# Substitutions in a nanobody designed against ribosomal protein uL29

The target was the large ribosomal subunit protein uL29 from Chloroflexota.

Target sequence: MYSAELRAMSDDELGDKLEELKQDMLTMRLNYSIGELTDTSEFKKSRRTIARIETILRQRQLAAQVASEES

Starting nanobody, numbered sequentially rather than by an antibody scheme: QVQLQESGGGLVQAGGSLRVSCAASGRTSSIRNMAWFRQAPGKEREFLAAMTFTGYTLYGDSVRGRFTISRDYAKNSVDLQLDGLRPEDTAVYYCAAILKAGVPIIAETVDYWGQGTQVTVSS

A model of the two together, with the target as the first chain:
Amino acid sequence: MYSAELRAMSDDELGDKLEELKQDMLTMRLNYSIGELTDTSEFKKSRRTIARIETILRQRQLAAQVASEES
Amino acid sequence: QVQLQESGGGLVQAGGSLRVSCAASGRTSSIRNMAWFRQAPGKEREFLAAMTFTGYTLYGDSVRGRFTISRDYAKNSVDLQLDGLRPEDTAVYYCAAILKAGVPIIAETVDYWGQGTQVTVSS
């Protein structure tokens, strides 16, 4: 998922997407642990997208905190 | 309720290709994962490939590199492209839907199965 698509989402949409990605990561880890999956390339893609979402949410949180402190 | 309908099976020569498709109907917004399994006579159902809710793809080791799962938006289906077919790929191919998030994609967690489509590979 591209950064531009993520930045167009609201905080609620990003939170929902983050939860969905974490659930998919859990599914992939479970399949890996029982021997049904040996390719880990999708884990890396998922971790990268999760990290991007967390960064965007953190940036928005910091921006909101700065705005509140100035009022 | 979710209904799954497979299509695209048939008879093909070894080394050939087929594309099997799975159309879902009913409460399809409840589906978290879609998968393909197969079952040869006298054997247990074998995991082949899956597409997760956010679009990641998983493949069983026996078919990795030969089979490709994809979504066909024009047909509103989840398809499995079967390339490099061998006689040992002969089986009934089943579409599967899992409604639960965060569970493994295995036969025991499948909530809905299709009726299956026969793929027969001649030598």
């Amino acid at each position: 998922m591209y950064s531009a698509e993520l930045r167009a989402m609201s905080d609620d949409e990003l939170g929902d997407k983050l939860e969905e990605l974490k659930q998919d990561m859990l599914t992939m880890r479970l399949n890996y642990s029982i021997g049904e999956l040996t390719d880990t390339s999708e884990f890396k893609k998922s971790r990268r997208t999760i990290a991007r979402i967390e960064t965007i949410l953190r940036q928005r949180q910091l921006a909101a905190q700065v705005a509140s402190e100035e009022s | 309720q979710v209904q799954l309908q497979e299509s695209g099976g048939g008879l093909v020569q070894a080394g050939g290709s087929l594309r099997v498709s799975c159309a879902a109907s009913g409460r399809t917004s409840s589906i978290r994962n879609m998968a393909w399994f197969r079952q040869a006579p006298g054997k247990e159902r074998e995991f082949l490939a899956a597409m997760t809710f956010t679009g990641y793809t998983l493949y069983g080791d026996s078919v990795r590199g030969r089979f490709t799962i994809s979504r066909d938006y024009a047909k509103n289906s989840v398809d499995l492209q079967l390339d490099g077919l061998r006689p040992e790929d002969t089986a009934v191919y089943y579409c599967a839907a899992i409604l639960k998030a965060g569970v493994p994609i295995i036969a025991e967690t499948v909530d809905y199965w299709g009726q299956g489509t026969q793929v027969t590979v001649s030598s």

All structures and binding effects described here were computed, not measured, and experiments might show otherwise.

## Round 1: I106R

Ile106, in the binder's CDR3, only grazed Ile34 and Glu36 of the target. The model suggested that I106R left affinity about where it was. The arginine packed against Ile34 without forming a salt bridge to Glu36, and the starting design remained the parent sequence.

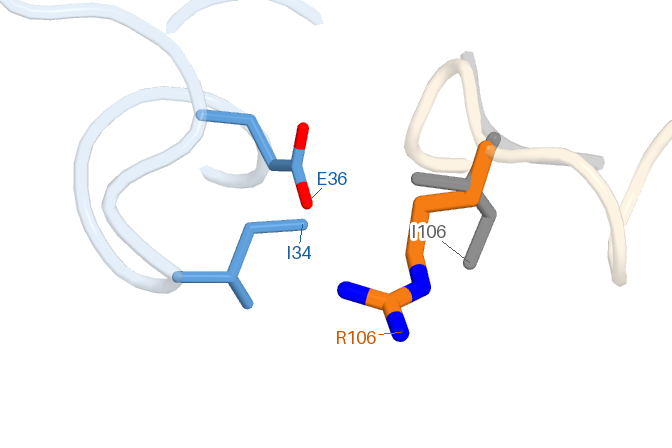
I106R beside target Ile34 and Glu36, with the old side chain in gray, the new one in orange and target residues in blue. These views use one predicted model apiece and draw its polar contacts as dashes; the text follows the consensus of the predictions, so the two can differ.

## Round 2: I106M

The same lightly engaged isoleucine was next replaced by methionine. I106M was flagged as probably neutral for predicted affinity and was not kept. Methionine also rested on target Ile34, while the binder's Arg64 lost contact with target Asp39. With both charged and nonpolar replacements tolerated, this position appeared peripheral.

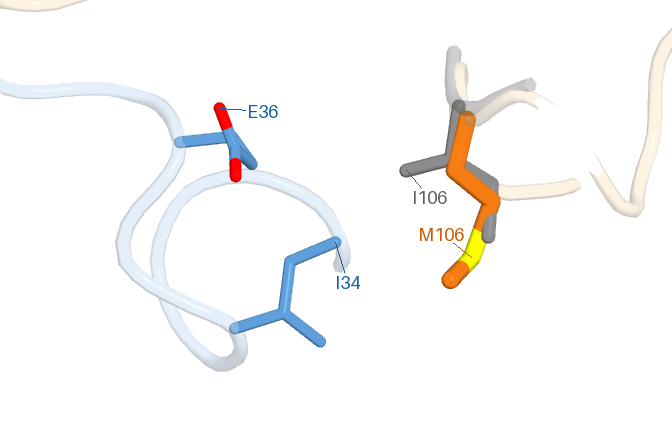
I106M beside target Ile34 and Glu36.

## Round 3: T54W

Thr54 in CDR2 packed against target Glu20, Leu21 and Asp24, hydrogen-bonding to Asp24 through both backbone and side chain. When T54W was evaluated, the result was a looser predicted binder than the parent sequence. Tryptophan reached target Lys17 but, of the contacts with Asp24, retained only the backbone bond. A small hydroxyl group probably suited that carboxylate better than a bulky ring.

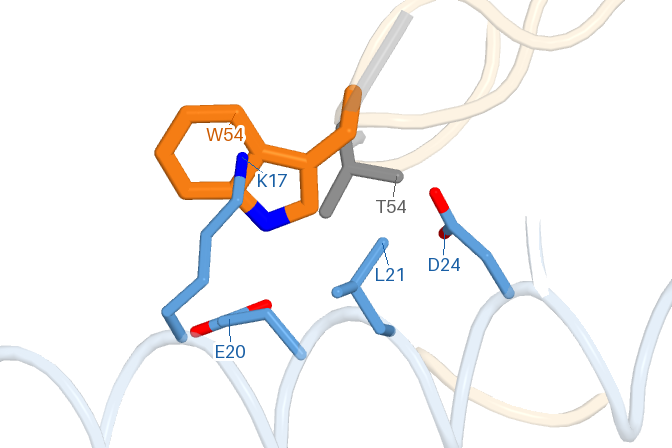
T54W with target Lys17, Glu20, Leu21 and Asp24.

## Round 4: G102L

Gly102 in CDR3 made a backbone hydrogen bond to target Gln23. By the model's reckoning, the G102L variant was a far weaker binder than the parent sequence. No reliable bound arrangement emerged, so its contacts could not be interpreted. The loop may have needed glycine's small size or backbone freedom to lie against the target helix.

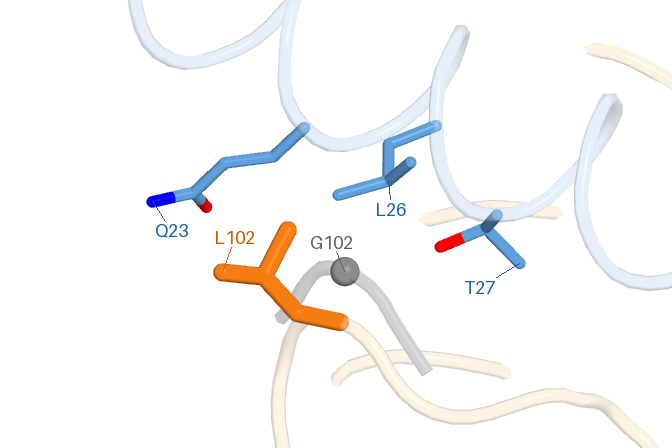
G102L with target Gln23, Leu26 and Thr27.

## Round 5: V103L

The neighbouring Val103 hydrogen-bonded to target Thr27 through its backbone. Computed against the parent sequence, V103L was essentially flat for binding, and valine stayed. Leucine preserved the bond, consistent with an interaction that depended little on the side chain.

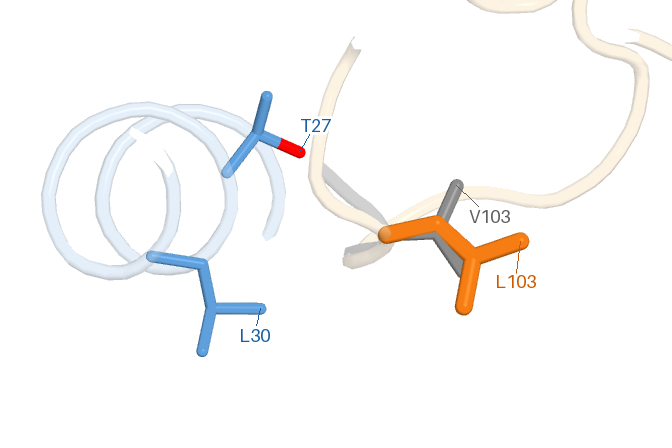
V103L near target Thr27 and Leu30.

## Round 6: P104R

Pro104 in CDR3 lay against target Leu30. The model suggested that P104R left affinity far lower than before. Arginine still contacted Leu30, but the binder shifted, losing the hydrogen bonds from its Thr57 to target Glu42 and from its Asp61 to target Thr38. Proline's rigid ring may have held the loop in a shape that seated the rest of the interface.

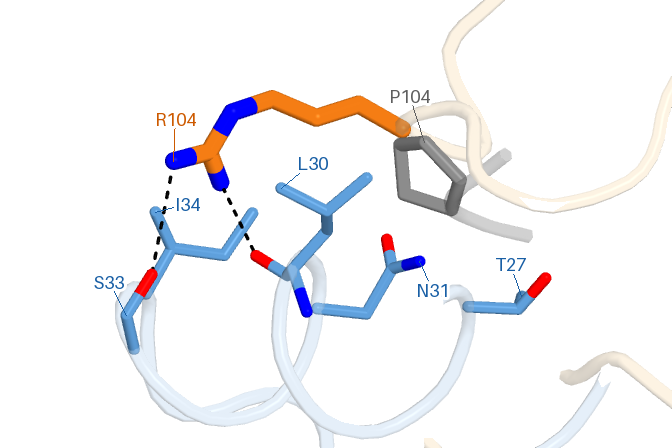
P104R with target Thr27, Leu30, Asn31, Ser33 and Ile34.

## Round 7: Y56R

Tyr56 in CDR2 packed against target Leu21, Met28, Glu42, Lys45 and Ser46, and hydrogen-bonded to the Ser46 backbone. Y56R was flagged for a large predicted loss of affinity. Arginine formed a salt bridge with Glu42 and a hydrogen bond to Ser46, but kept only the packing on Glu42. Elsewhere, the binder's Phe47 met target Glu36, while its Phe53 and Thr57 lost their hydrogen bonds to the target. An ion pair apparently could not replace a ring that spanned two helices.

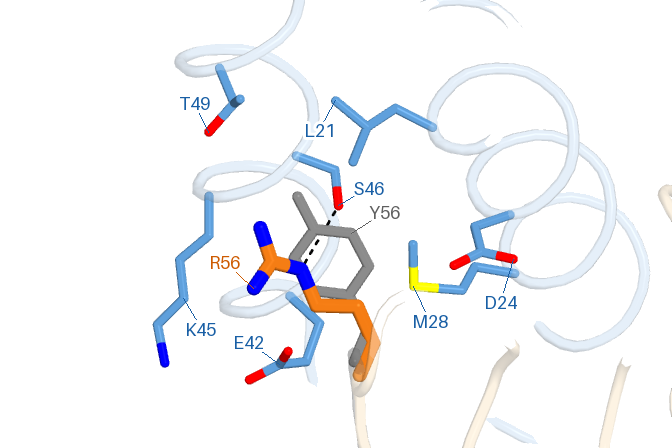
Y56R among target Leu21, Asp24, Met28, Glu42, Lys45, Ser46 and Thr49.

## Round 8: F53L

Phe53 in CDR2 rested on target Glu20 and made a backbone hydrogen bond to Asp24. On evaluation, F53L was predicted to bind more loosely than the parent sequence. Leucine kept the Glu20 contact and lost the hydrogen bond, although this alone did not establish the cause.

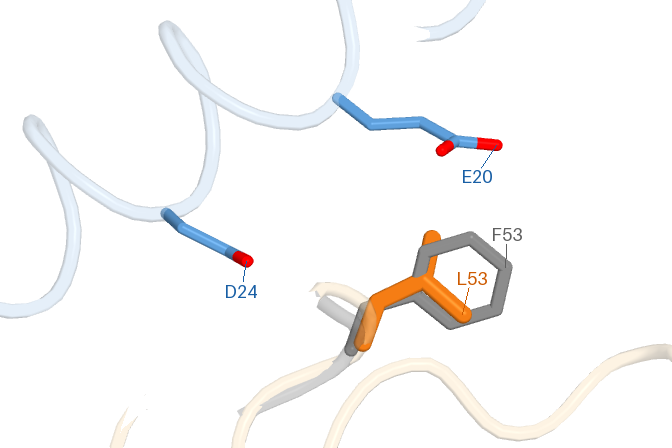
F53L beside target Glu20 and Asp24.

## Round 9: F53R

Arginine was then placed at the same site, beside the two acidic target residues that phenylalanine had touched. By the model's reckoning, F53R was a weaker binder than the parent sequence. It packed on Glu20 without a salt bridge and lost the bond to Asp24. The binder's Phe47 gained contact with target Glu36, but its Thr57 lost the backbone bond to Glu42 and its Arg64 left Asp39. Nearby negative charge was seemingly not enough to favor arginine.

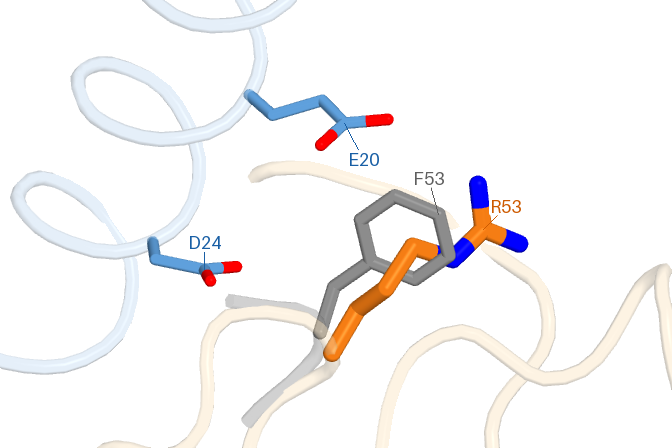
F53R beside target Glu20 and Asp24.

## Round 10: I105P

Ile105 in CDR3 packed against target Thr27 and made a backbone hydrogen bond to Asn31. The computed outcome of I105P, relative to the parent sequence, was strongly negative for binding. The model could not place this variant with confidence. Proline lacks an amide hydrogen and restricts the backbone, either of which could have disrupted the pairing with Asn31.

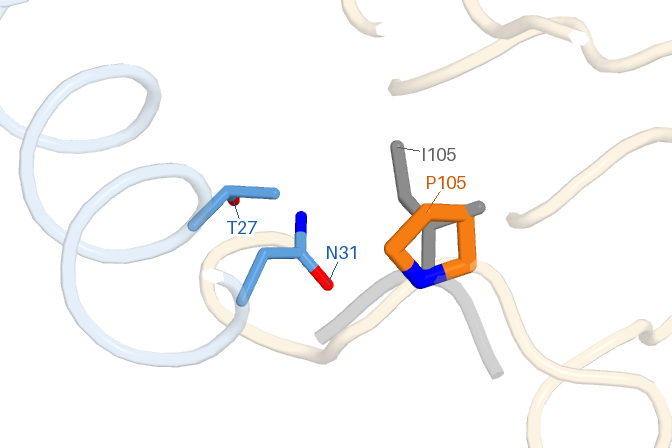
I105P near target Thr27 and Asn31.

## Round 11: Y59V

Tyr59 in CDR2 made only glancing contact with Glu36 and Leu37 in a target loop. The model suggested that Y59V left affinity higher than before, and the variant became the parent sequence. Valine itself merely brushed Leu37, and the gains appeared elsewhere. The binder's Tyr56 hydrogen-bonded to target Thr49, its Leu58 packed on Tyr32, and its Asp61 paired backbone to backbone with Glu36. Removing the bulky ring may have let this stretch settle more closely against the target.

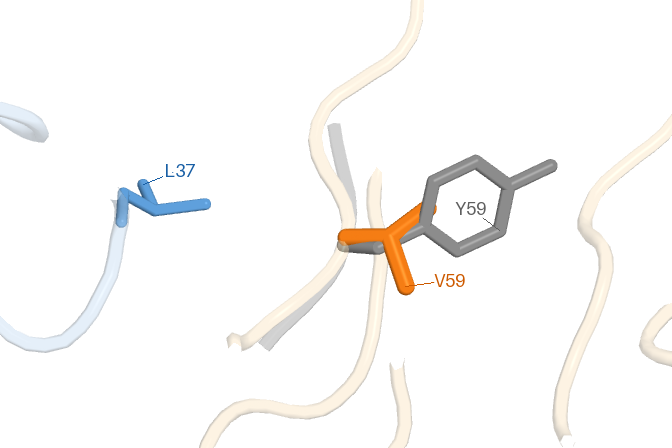
Y59V beside target Leu37.

## Round 12: P104R with Val59 present

Pro104, still packed on target Leu30, was again replaced by arginine, now in the new parent sequence. The substitution was flagged for a steep fall in predicted affinity. Arginine hydrogen-bonded to the Leu30 backbone, and the binder's Val103 and Ile105 gained contacts with target Asn31. However, its Tyr56 lost Lys45 and Thr49, and its Thr57 lost the backbone bond to Glu42. In both backgrounds, the cost seemed to fall on distant CDR2 contacts.

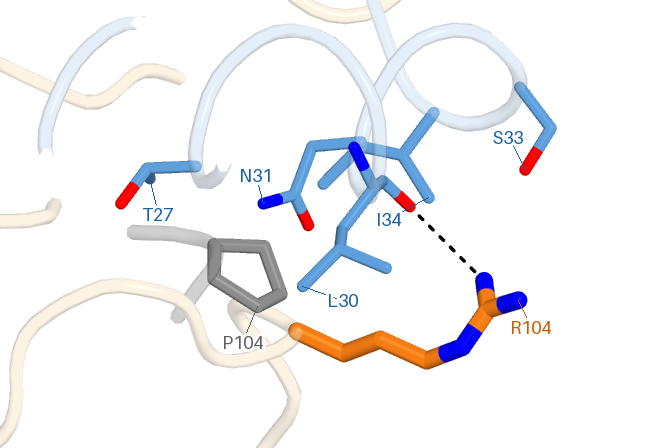
P104R with target Thr27, Leu30, Asn31, Ser33 and Ile34.

## Round 13: A101S

Ala101 in CDR3 packed against target Gln23. When A101S was evaluated, it was predicted to bind about as tightly as the parent sequence, which was retained. Serine made the same contact, and its hydroxyl added no hydrogen bond to the target.

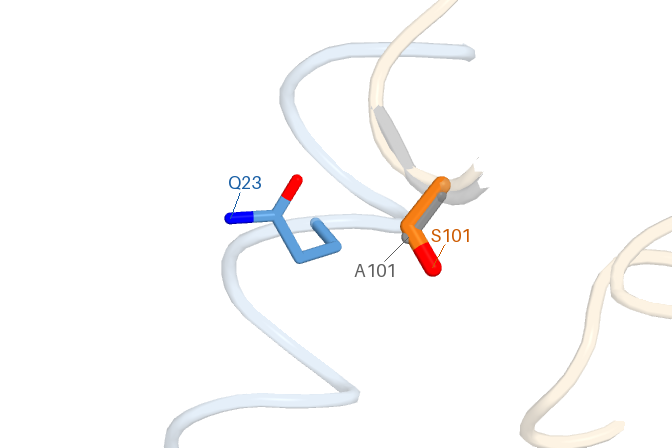
A101S beside target Gln23.

## Round 14: T52L

Thr52 in CDR2 packed on target Asp24 and hydrogen-bonded to it. By the model's reckoning, the T52L variant was a stronger binder than the parent sequence, and it was carried forward together with Y59V. Leucine gave up the hydrogen bond but packed on both Asp24 and Met28. The binder's Ile105 also gained packing on target Asn31, while its Leu58 left Tyr32. Covering the nonpolar methionine probably outweighed the lost bond, particularly as the binder's Thr54 still satisfied Asp24.

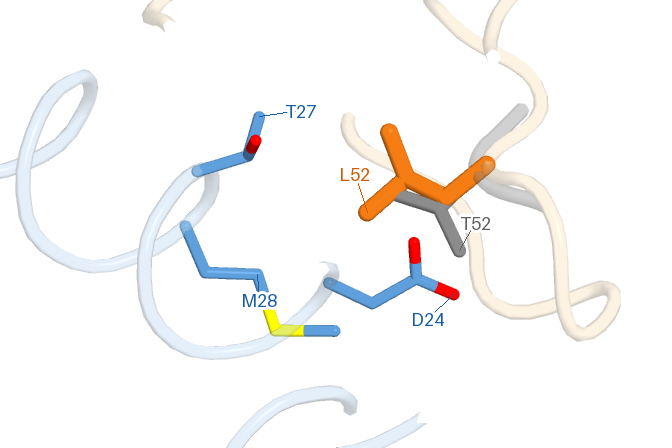
T52L with target Asp24, Thr27 and Met28.

## Round 15: L58Y

Leu58 in CDR2 lay against target Met28, Asn31 and Leu37. Computed against the parent sequence, L58Y was sharply negative for binding. Tyrosine kept all three contacts and added a hydrogen bond to Asn31, and the binder's Tyr56 gained one to the target's Ser46 backbone. Yet the binder's Thr57 lost both bonds to Glu42, and its Asp61 lost the backbone pairing with Glu36. The larger ring may have pushed the surrounding strand out of place.

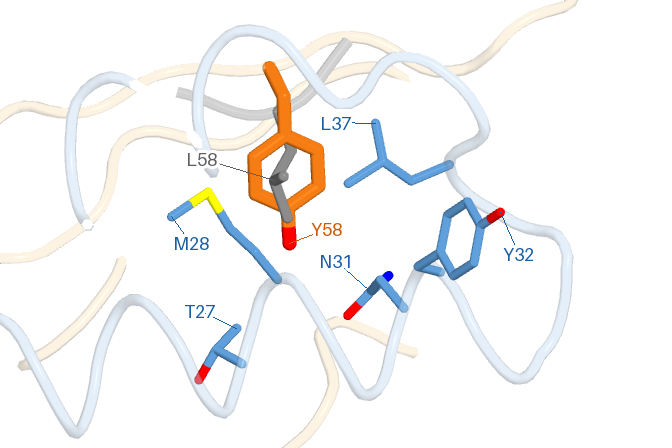
L58Y among target Thr27, Met28, Asn31, Tyr32 and Leu37.

## Round 16: F53Y

The binder's Phe53 still packed on target Glu20 and bonded to Asp24 through its backbone. The model suggested that F53Y left affinity roughly unchanged, and it was not adopted. Tyrosine reproduced both interactions, and its extra hydroxyl appeared to contribute little.

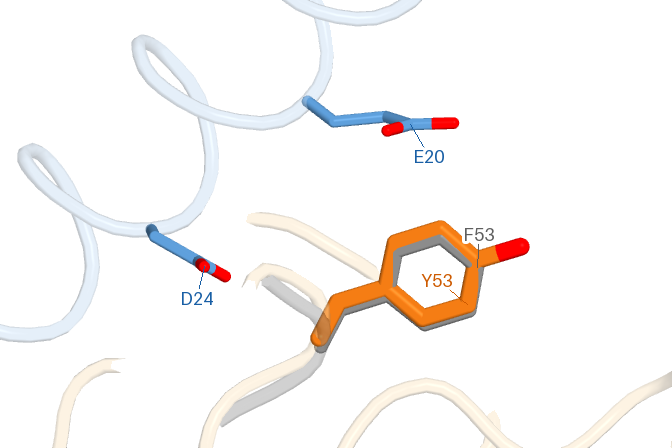
F53Y beside target Glu20 and Asp24.

## Round 17: G102F

In the current parent sequence, Gly102 sat in light contact with target Gln23, Leu26, Thr27 and Leu30. G102F was flagged for a major loss of predicted affinity. Phenylalanine packed on Leu26, but the binder's Val103 lost its backbone bond to Thr27 and its Ile105 no longer packed on Asn31. As with leucine, a large side chain probably prevented the loop's close approach to the helix.

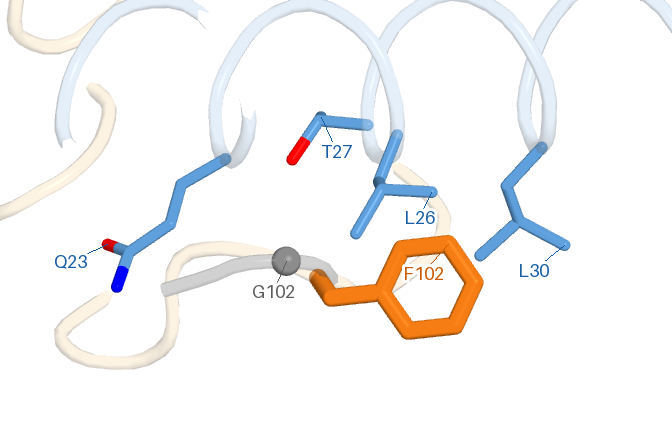
G102F with target Gln23, Leu26, Thr27 and Leu30.

## Round 18: F53N

Asparagine was substituted for Phe53, with its contacts to target Glu20 and Asp24. On evaluation, F53N was predicted to bind about as tightly as the parent sequence, and it was not kept. Asparagine scarcely touched either residue, so neither the ring nor the backbone bond appeared essential. The contacts did not explain why leucine and arginine had fared worse.

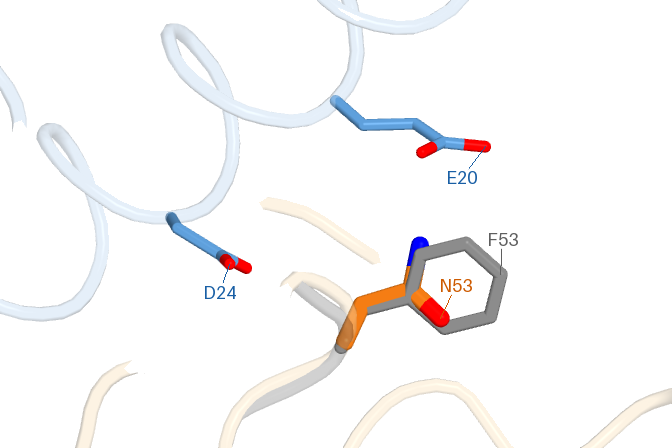
F53N beside target Glu20 and Asp24.

## The design combining Y59V and T52L

The best design carried only Y59V and T52L. It was predicted to bind far better than the starting nanobody, and its interface was modelled with confidence.

Final sequence: QVQLQESGGGLVQAGGSLRVSCAASGRTSSIRNMAWFRQAPGKEREFLAAMLFTGYTLVGDSVRGRFTISRDYAKNSVDLQLDGLRPEDTAVYYCAAILKAGVPIIAETVDYWGQGTQVTVSS

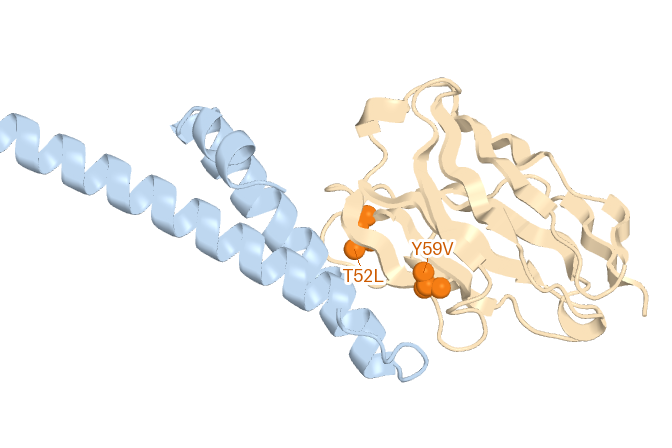
The final complex, with the target in pale blue, the binder in pale orange and the side chains changed by T52L and Y59V as orange spheres.

In CDR2, the predictions favored nonpolar coverage of target Met28 by the binder's Leu52, Tyr56 and Leu58. Position 56 suited a broad ring reaching Leu21, Lys45 and Ser46, whereas position 58 preferred leucine to the larger tyrosine. Position 54 favored a small hydrogen-bonding side chain for target Asp24, and position 59 did better with compact valine than with tyrosine. The bonds from the binder's Thr57 to target Glu42 seemed worth preserving, since every variant seen to lose one had lower predicted affinity. Framework Asp61 added hydrogen bonds to the target loop at Glu36 and Thr38.

In CDR3, the predictions favored keeping Gly102, Pro104 and Ile105, in a loop whose backbone bonded to target Thr27 and Asn31. Binder positions 101, 103 and 106 tolerated the substitutions tried without benefit, and position 53 accepted tyrosine or asparagine. The modelled results argued against bulk at 54, 58 and 102, proline at 105, leucine at 53, and arginine at 53, 56 or 104. A new hydrogen bond or salt bridge was not enough to improve predicted binding when established contacts were lost with it.